# Mutating an antibody Fv against a Timquatrovirus minor tail protein

Target, the Timquatrovirus minor tail protein (residues unprefixed): MNADDYTFGIRYEWLPDPDADPDDPANWREWVVPAATLAEAEGWLGAVAPAQADNPYVRGFGIVYSPKITWRPWPPGGD

Starting Fv (heavy chain H: and light chain L:, each numbered sequentially): VH: EVQLQQSGAELVKPGASVKLSCTASGFTITDDDMHWVKQRPEQGLEWIGRIDPSNGNTKYDPKFQGKATITADTSSNTAYLQLSSLTSEDTAVYYCARFGPEPYWGQGTTLTVSS VL: DIVLTQSQKFMSTSVGDRVSVTCKASQNVALMLAWYQQKPGQSPKALIYSASNRESGVPDRFTGSGSGTDFTLTISNVQSEDLAEYFCQQLFLEPLTFGGGTKLEIK

In silico complex, binder last:
Amino acid sequence: MNADDYTFGIRYEWLPDPDADPDDPANWREWVVPAATLAEAEGWLGAVAPAQADNPYVRGFGIVYSPKITWRPWPPGGD
Amino acid sequence: EVQLQQSGAELVKPGASVKLSCTASGFTITDDDMHWVKQRPEQGLEWIGRIDPSNGNTKYDPKFQGKATITADTSSNTAYLQLSSLTSEDTAVYYCARFGPEPYWGQGTTLTVSS
Amino acid sequence: DIVLTQSQKFMSTSVGDRVSVTCKASQNVALMLAWYQQKPGQSPKALIYSASNRESGVPDRFTGSGSGTDFTLTISNVQSEDLAEYFCQQLFLEPLTFGGGTKLEIK
């Protein structure tokens, strides 16, 4: 895998309503925060996620990625 | 482009009710929570509450429980704030807002409660 | 409720200087802190989300730092157009709350 072909982010969930049932997935919110490089995402994850390990209102820290968007002509094929 | 377009200024008498609107364009309101915020010069910004338009669930700051009612109409892509039993303390600018990595604020609606 | 304290209500600076606006939370808010700029007669404009991530279109001279309870917005190379009030907001736990604001003035 070539990291330059992807965009990266840090994903986590949090429970904004302290009165809500934490076992109901509908009460959790998710953010994906873009990172400039894989190395930045790894550094952020290593520093922040352990600091939040005992926090019951956040969970699911991890790196996510997606191929960079490329546009292709319609219709497909032929060339 | 994303916009939150709020309804126009209101001048109302004490004891009345008012319903403010906030229409989204550039996104569908079921994508995120819609929040309402009150601003007064000496009290700053106060969160009133929010609605999850996908299921209708609401949460309010206890200070606004019974004062404010937040609703949404997904077919018109519009959220509403109703304020009841108005007093001079309700005179403020009211904002609708989306928070998060791509936040947007409406332009604000000025409410004046005057006898 | 989580109280956000911006200890300096007013700050004075000069064009080209570096200034830091602080925000202290009464309890841990993880990274769930945003910074806003507001000029008179305007809606708040978002500058920073998740404590340190710059919103699209915000100049590089605005940087956010901190986590947990102690957060800072730093403005390097202050420009005349940076004259405004700056607020922090926590997005960690409802009811959501805002700092009292810091008015930045240029000498």

All interfaces here are computer models, and every effect on binding is predicted from them rather than measured.

## L:L93V

L:L93V comes out behind the starting design in the prediction. The CDR-L3 leucine rests against the target's P18 and Y57. Valine is shorter and may not reach them, but the variant cannot be placed reliably on the target, so this remains a guess.

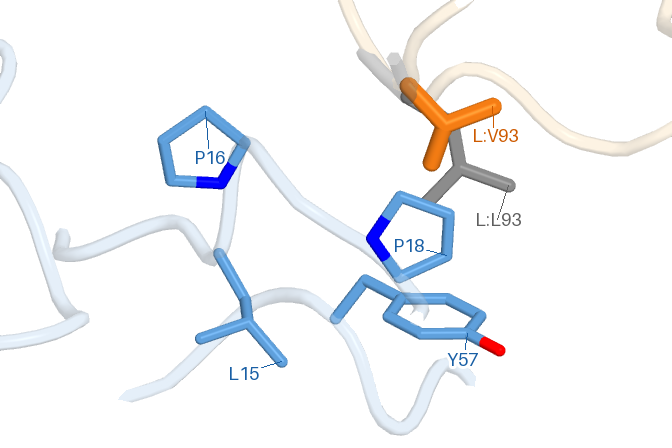
L:L93V near P18 and Y57, with the old side chain in gray, the new one in orange and target residues in blue. Here and below, any dashes link polar atoms that lie close in one sampled model; the text follows the consensus of the predictions, so the two can differ.

## H:G100N and L:S52T

Together, H:G100N and L:S52T are predicted to be advantageous, and this variant becomes the incumbent, the best design so far. In CDR-H3, glycine only grazes W31, whereas asparagine lies against it and hydrogen-bonds to the E30 backbone. Neither residue at L:52, in CDR-L2, makes a lasting contact, so H:N100 is the likelier contributor, though the pair does not prove it.

Elsewhere, L:F92 gains a backbone hydrogen bond to W14, while the contacts of H:P101 with W31, L:S50 with Y12 and L:N53 with V33 disappear.

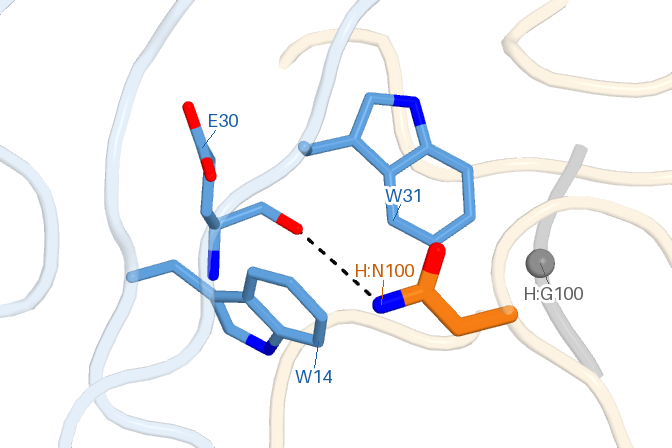
H:G100N beside the target's W14, E30 and W31.

## L:E94K

The prediction puts L:E94K far behind the incumbent. This CDR-L3 glutamate touches P16 and D17 and shares a backbone-to-backbone hydrogen bond with P16. Although lysine would remove the like-charge pairing with D17, the variant yields no trustworthy binding arrangement. The contacts do not explain why.

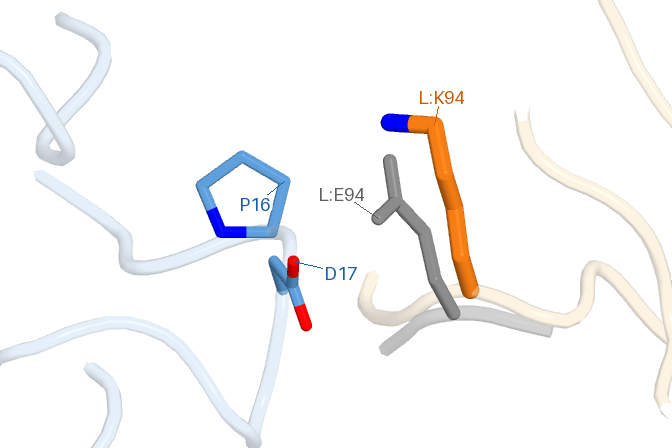
L:E94K with the target's P16 and D17.

## H:D33N

H:D33N is predicted to be damaging. The CDR-H1 aspartate forms a salt bridge with R29, and asparagine keeps its shape but not its charge. Losing that attraction is the probable cause, although the variant's position on the target is too uncertain to inspect.

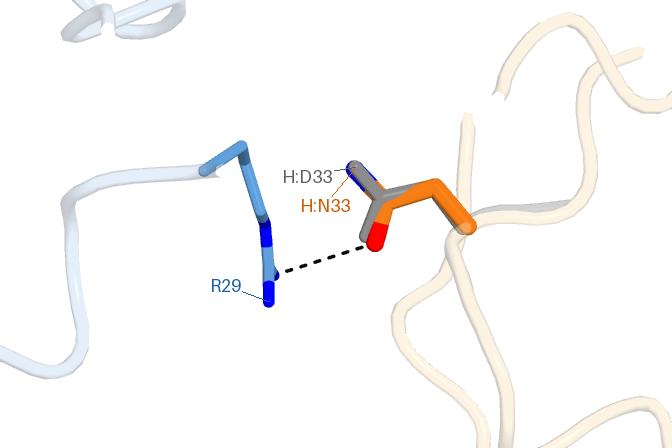
H:D33N next to the target's R29.

## H:N100S

H:N100S comes out behind in the prediction. Serine still meets W31 but loses the hydrogen bond to the E30 backbone, presumably because it is too short. This supports a role for the asparagine amide in the earlier gain.

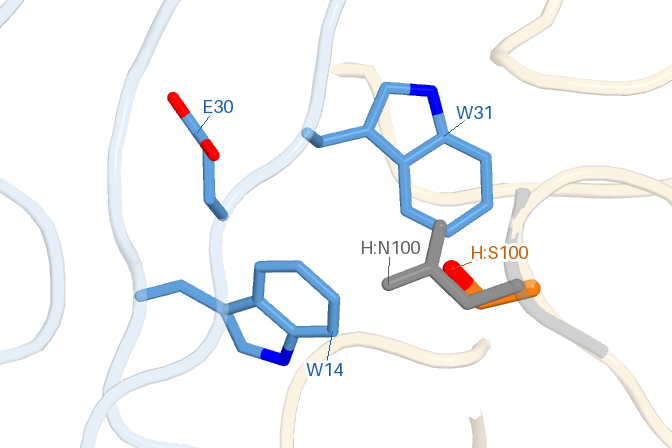
H:N100S near the target's W14, E30 and W31.

## L:N53P

With L:N53P, the design comes out ahead in the prediction and becomes the new incumbent. In CDR-L2, an asparagine hydrogen bond to the P34 backbone gives way to proline contacts with V33 and P34. A compact nonpolar ring plausibly suits these nonpolar neighbors, and it may also stiffen the loop.

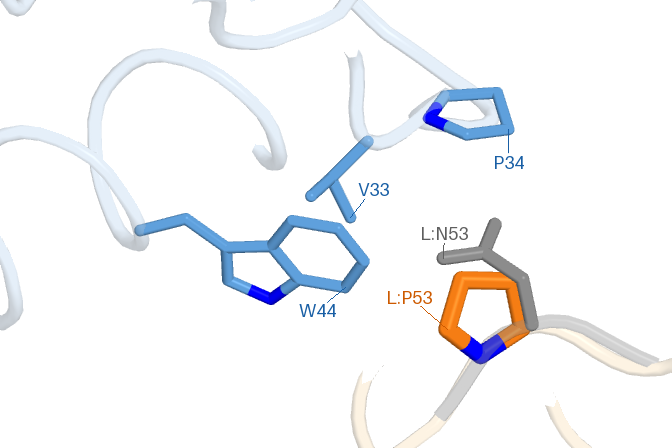
L:N53P with the target's V33, P34 and W44.

## L:L31N and L:S50A

L:L31N with L:S50A is predicted to be tolerated, with no clear change, so the incumbent stays. In CDR-L1, leucine's contact with V48 is replaced by an asparagine that hydrogen-bonds to Y12 and touches Y12 and W44. In CDR-L2, alanine keeps serine's contacts with W31 and V33 but cannot hydrogen-bond to W31. H:N100 also slips off W31, and L:P53 off P34. The gains and losses may simply cancel.

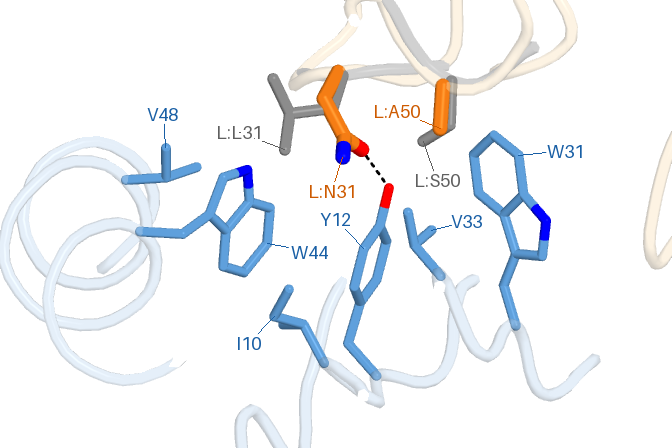
L:L31N and L:S50A among the target's Y12, W31, V33, W44 and V48.

## L:S50N

The prediction marks L:S50N as damaging. Asparagine retains serine's interactions with W31 and V33 and adds a hydrogen bond to Y12. However, L:Y49 moves from P34 to W31, and L:P53 loses P34 too. The larger side chain may push its neighbors out of place, at a cost the extra bond does not repay.

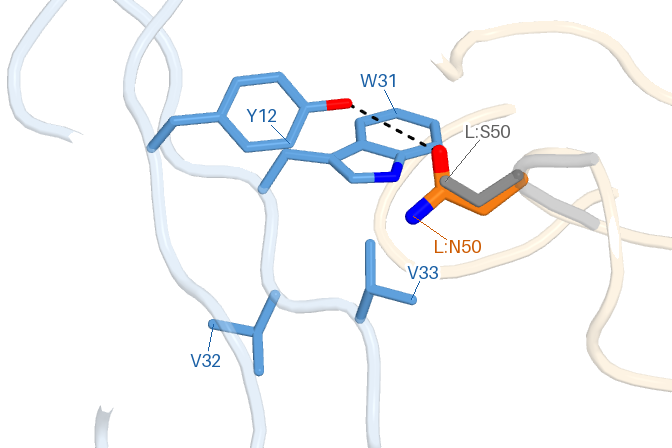
L:S50N facing the target's Y12, W31 and V33.

## L:Y49M and L:L93E

The combination of L:Y49M and L:L93E falls behind in the prediction. The framework tyrosine leans on P34, while methionine merely brushes W31. At L:93, leucine covers P16, P18 and Y57, but glutamate keeps only P18, and a charge seems ill suited to those rings.

Other losses include an H:R50 salt bridge to D17 and contacts of L:S50 with W31 and L:F92 with Y57, though L:L91 gains W31 and L:E94 gains D17. Either mutation could be responsible for the decline.

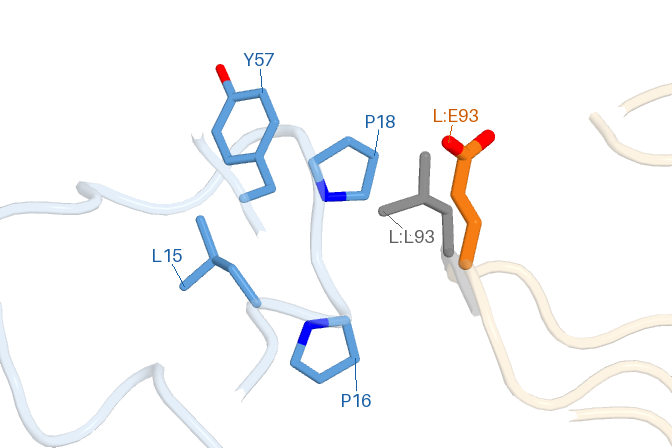
L:L93E near the target's P16, P18 and Y57.

## H:N100D

H:N100D is predicted to be severely damaging. Aspartate stays against W31 but, like serine, loses the hydrogen bond to the E30 backbone. It cannot donate as an amide does, and it brings negative charge close to a glutamate, which may explain why the penalty exceeds serine's. The L:F92 backbone bond to W14 and the L:S50 contact with V33 also go, while L:L31 picks up Y12 and L:Y49 picks up W31.

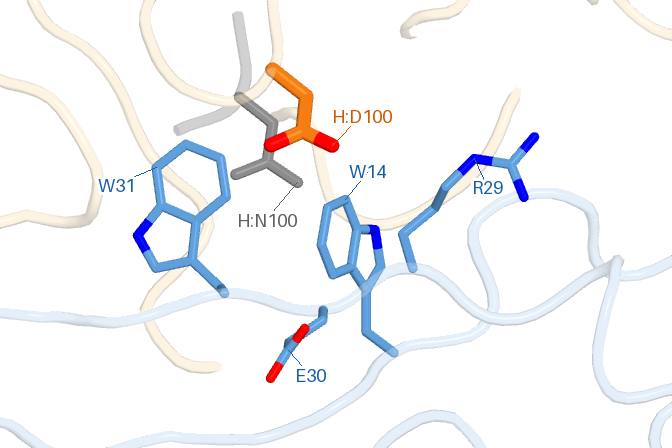
H:N100D with the target's R29, E30 and W31.

## L:T52V and L:P53K

Paired, L:T52V and L:P53K come out behind in the prediction. Valine settles against W44, which threonine hardly reaches. Lysine trades proline's contacts with V33 and P34 for a hydrogen bond to the P34 backbone, and L:Y49 loses P34. The resemblance to the earlier L:N53 points toward lysine, but its effect is not isolated.

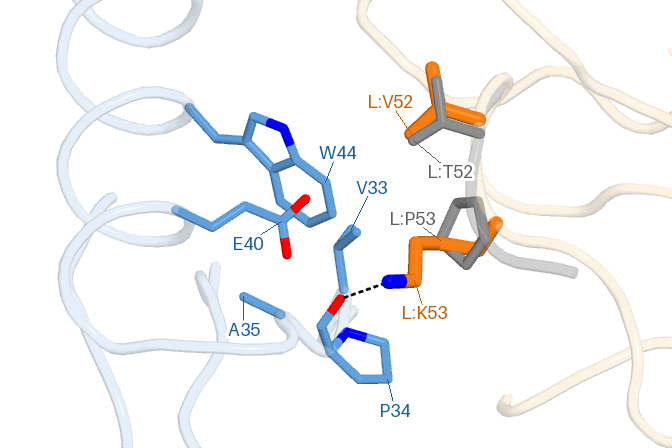
L:P53K and L:T52V near the target's V33, P34 and W44.

## H:P101L and L:L31K

A variant carrying H:P101L and L:L31K lands far behind in the prediction. Beforehand, the CDR-H3 proline skims W31 and the CDR-L1 leucine contacts V48. Removing proline could loosen its loop, and lysine could be awkward beside a nonpolar patch. With no dependable model of the complex, neither idea can be checked.

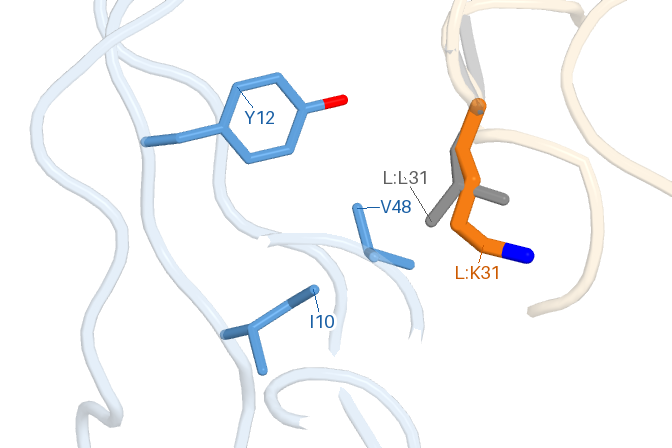
L:L31K beside the target's I10, Y12 and V48.

## L:A30L

L:A30L is predicted to be advantageous and takes over as the incumbent. Alanine at this CDR-L1 position reaches only Q52, whereas leucine also meets Y12 and F61. Covering these aromatic rings with a larger hydrophobic side chain is the likely benefit.

L:L31 also gains V33 and L:L91 gains W31. The improvement comes despite losing the H:R50 salt bridge to D17, an L:N28 hydrogen bond to Q52 and the L:L93 contact with P16.

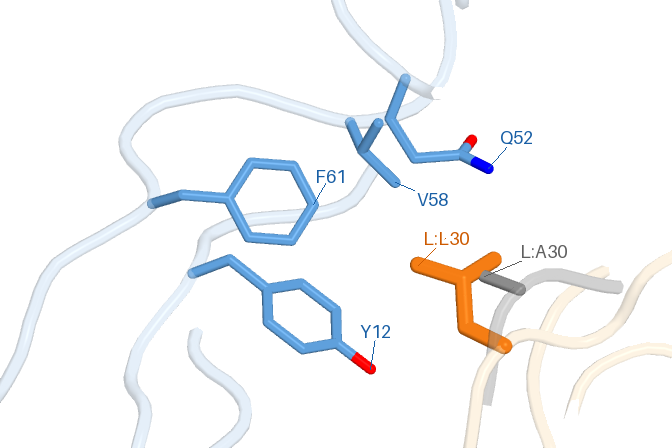
L:A30L among the target's Y12, Q52, V58 and F61.

## H:F99N

H:F99N makes no real difference in the prediction and is not kept. The CDR-H3 phenylalanine has no consistent target contact, and asparagine only just reaches W31, so there seems to be little at stake at the interface.

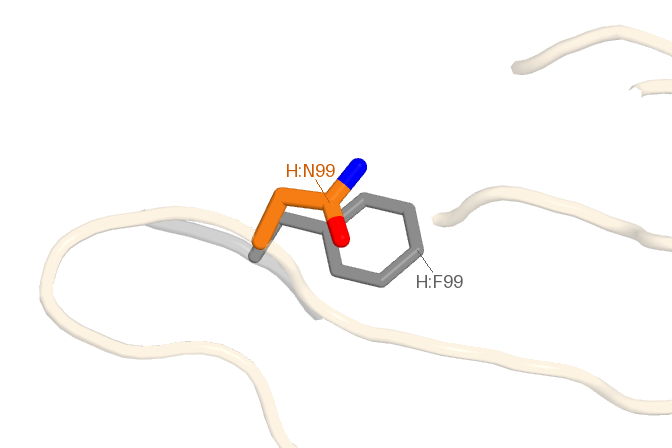
H:F99N, with no target residue close enough to be drawn.

## L:L30A and L:P53I

Combining L:L30A with L:P53I is predicted to be heavily damaging. Alanine gives up Y12 and F61 and scarcely touches Q52. Isoleucine contacts both V33 and P34, where the incumbent's proline now meets only P34. L:L91 exchanges its W31 contact for a backbone bond to W14, L:F92 stops resting on W14, and L:L93 gains P18.

Undoing the helpful leucine probably accounts for part of the drop, but losing proline's rigidity could add to it.

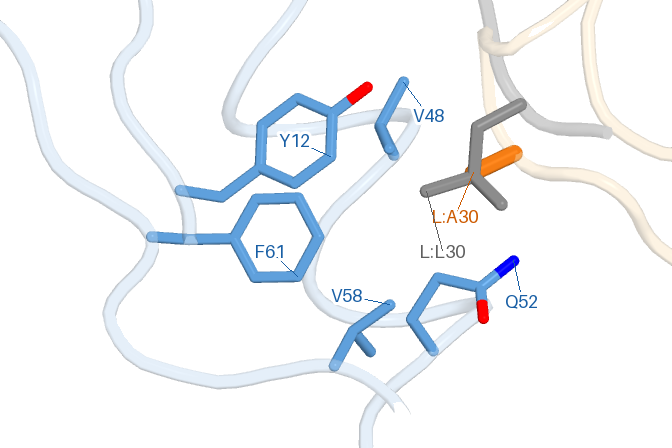
L:L30A with the target's Y12, Q52 and F61.

## H:D52N and H:N57F

H:D52N and H:N57F, both in CDR-H2, together come out behind in the prediction. The aspartate's salt bridge with R29 dwindles to glancing asparagine contacts with A26 and R29. At H:57, asparagine barely reaches N27, and phenylalanine does little more, grazing D24 and N27.

H:D32 forms a substitute bridge to R29, and H:R50 no longer sits close to that like charge, yet these changes apparently do not compensate. The lost H:D52 bridge is the natural suspect, though it is not tested alone.

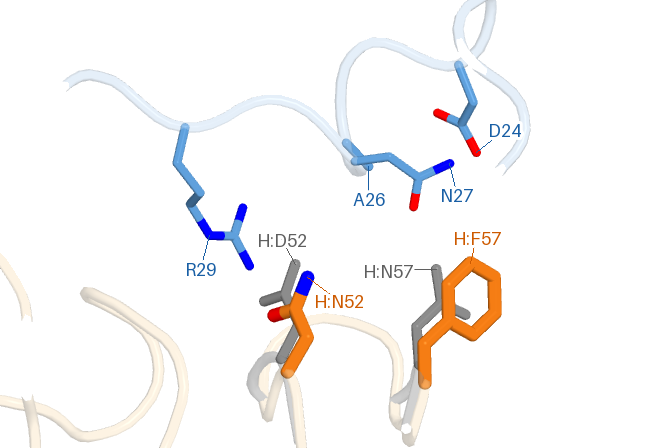
H:D52N and H:N57F near the target's D24, A26, N27 and R29.

## The resulting design

The best design overall carries H:G100N, L:A30L, L:S52T and L:N53P. It comes out far ahead of the start in the prediction, and its modelled interface has moderate confidence.

Final sequences: VH: EVQLQQSGAELVKPGASVKLSCTASGFTITDDDMHWVKQRPEQGLEWIGRIDPSNGNTKYDPKFQGKATITADTSSNTAYLQLSSLTSEDTAVYYCARFNPEPYWGQGTTLTVSS VL: DIVLTQSQKFMSTSVGDRVSVTCKASQNVLLMLAWYQQKPGQSPKALIYSATPRESGVPDRFTGSGSGTDFTLTISNVQSEDLAEYFCQQLFLEPLTFGGGTKLEIK

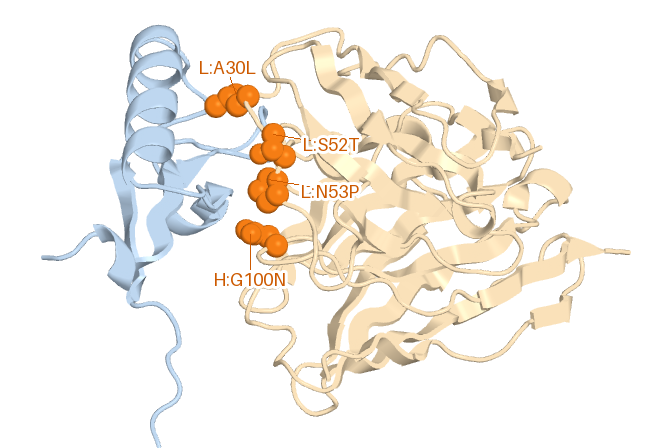
The whole final complex, with the target in pale blue, the binder in pale orange and the side chains that differ from the start as orange spheres.

## What this target wants from a binder

The predictions favor nonpolar light-chain coverage of the target's rings. That means leucine at L:30 against Y12 and F61, proline at L:53 against P34, and leucine at L:93 against Y57. Around them, L:M32 meets Y12, W14 and W31, L:F92 meets W14, Y57 and V58, and L:Y49 and L:L91 lie against W31, though none of these is mutated on its own. L:50 appears to need a small side chain.

From the heavy chain, the predictions favor specific polar partners: asparagine at H:100 for the E30 backbone, and aspartate at H:33, and probably H:52, for R29. H:K59 bridges to D17 and D19 in the model but is untested.

The changes to avoid, according to the predictions, are serine or especially aspartate at H:100, neutralizing the partners of R29, valine at L:93, asparagine at L:50, and lysine in place of the L:94 glutamate, however attractive that looks beside D17. An added hydrogen bond or a more complementary charge is not enough on its own to improve predicted binding.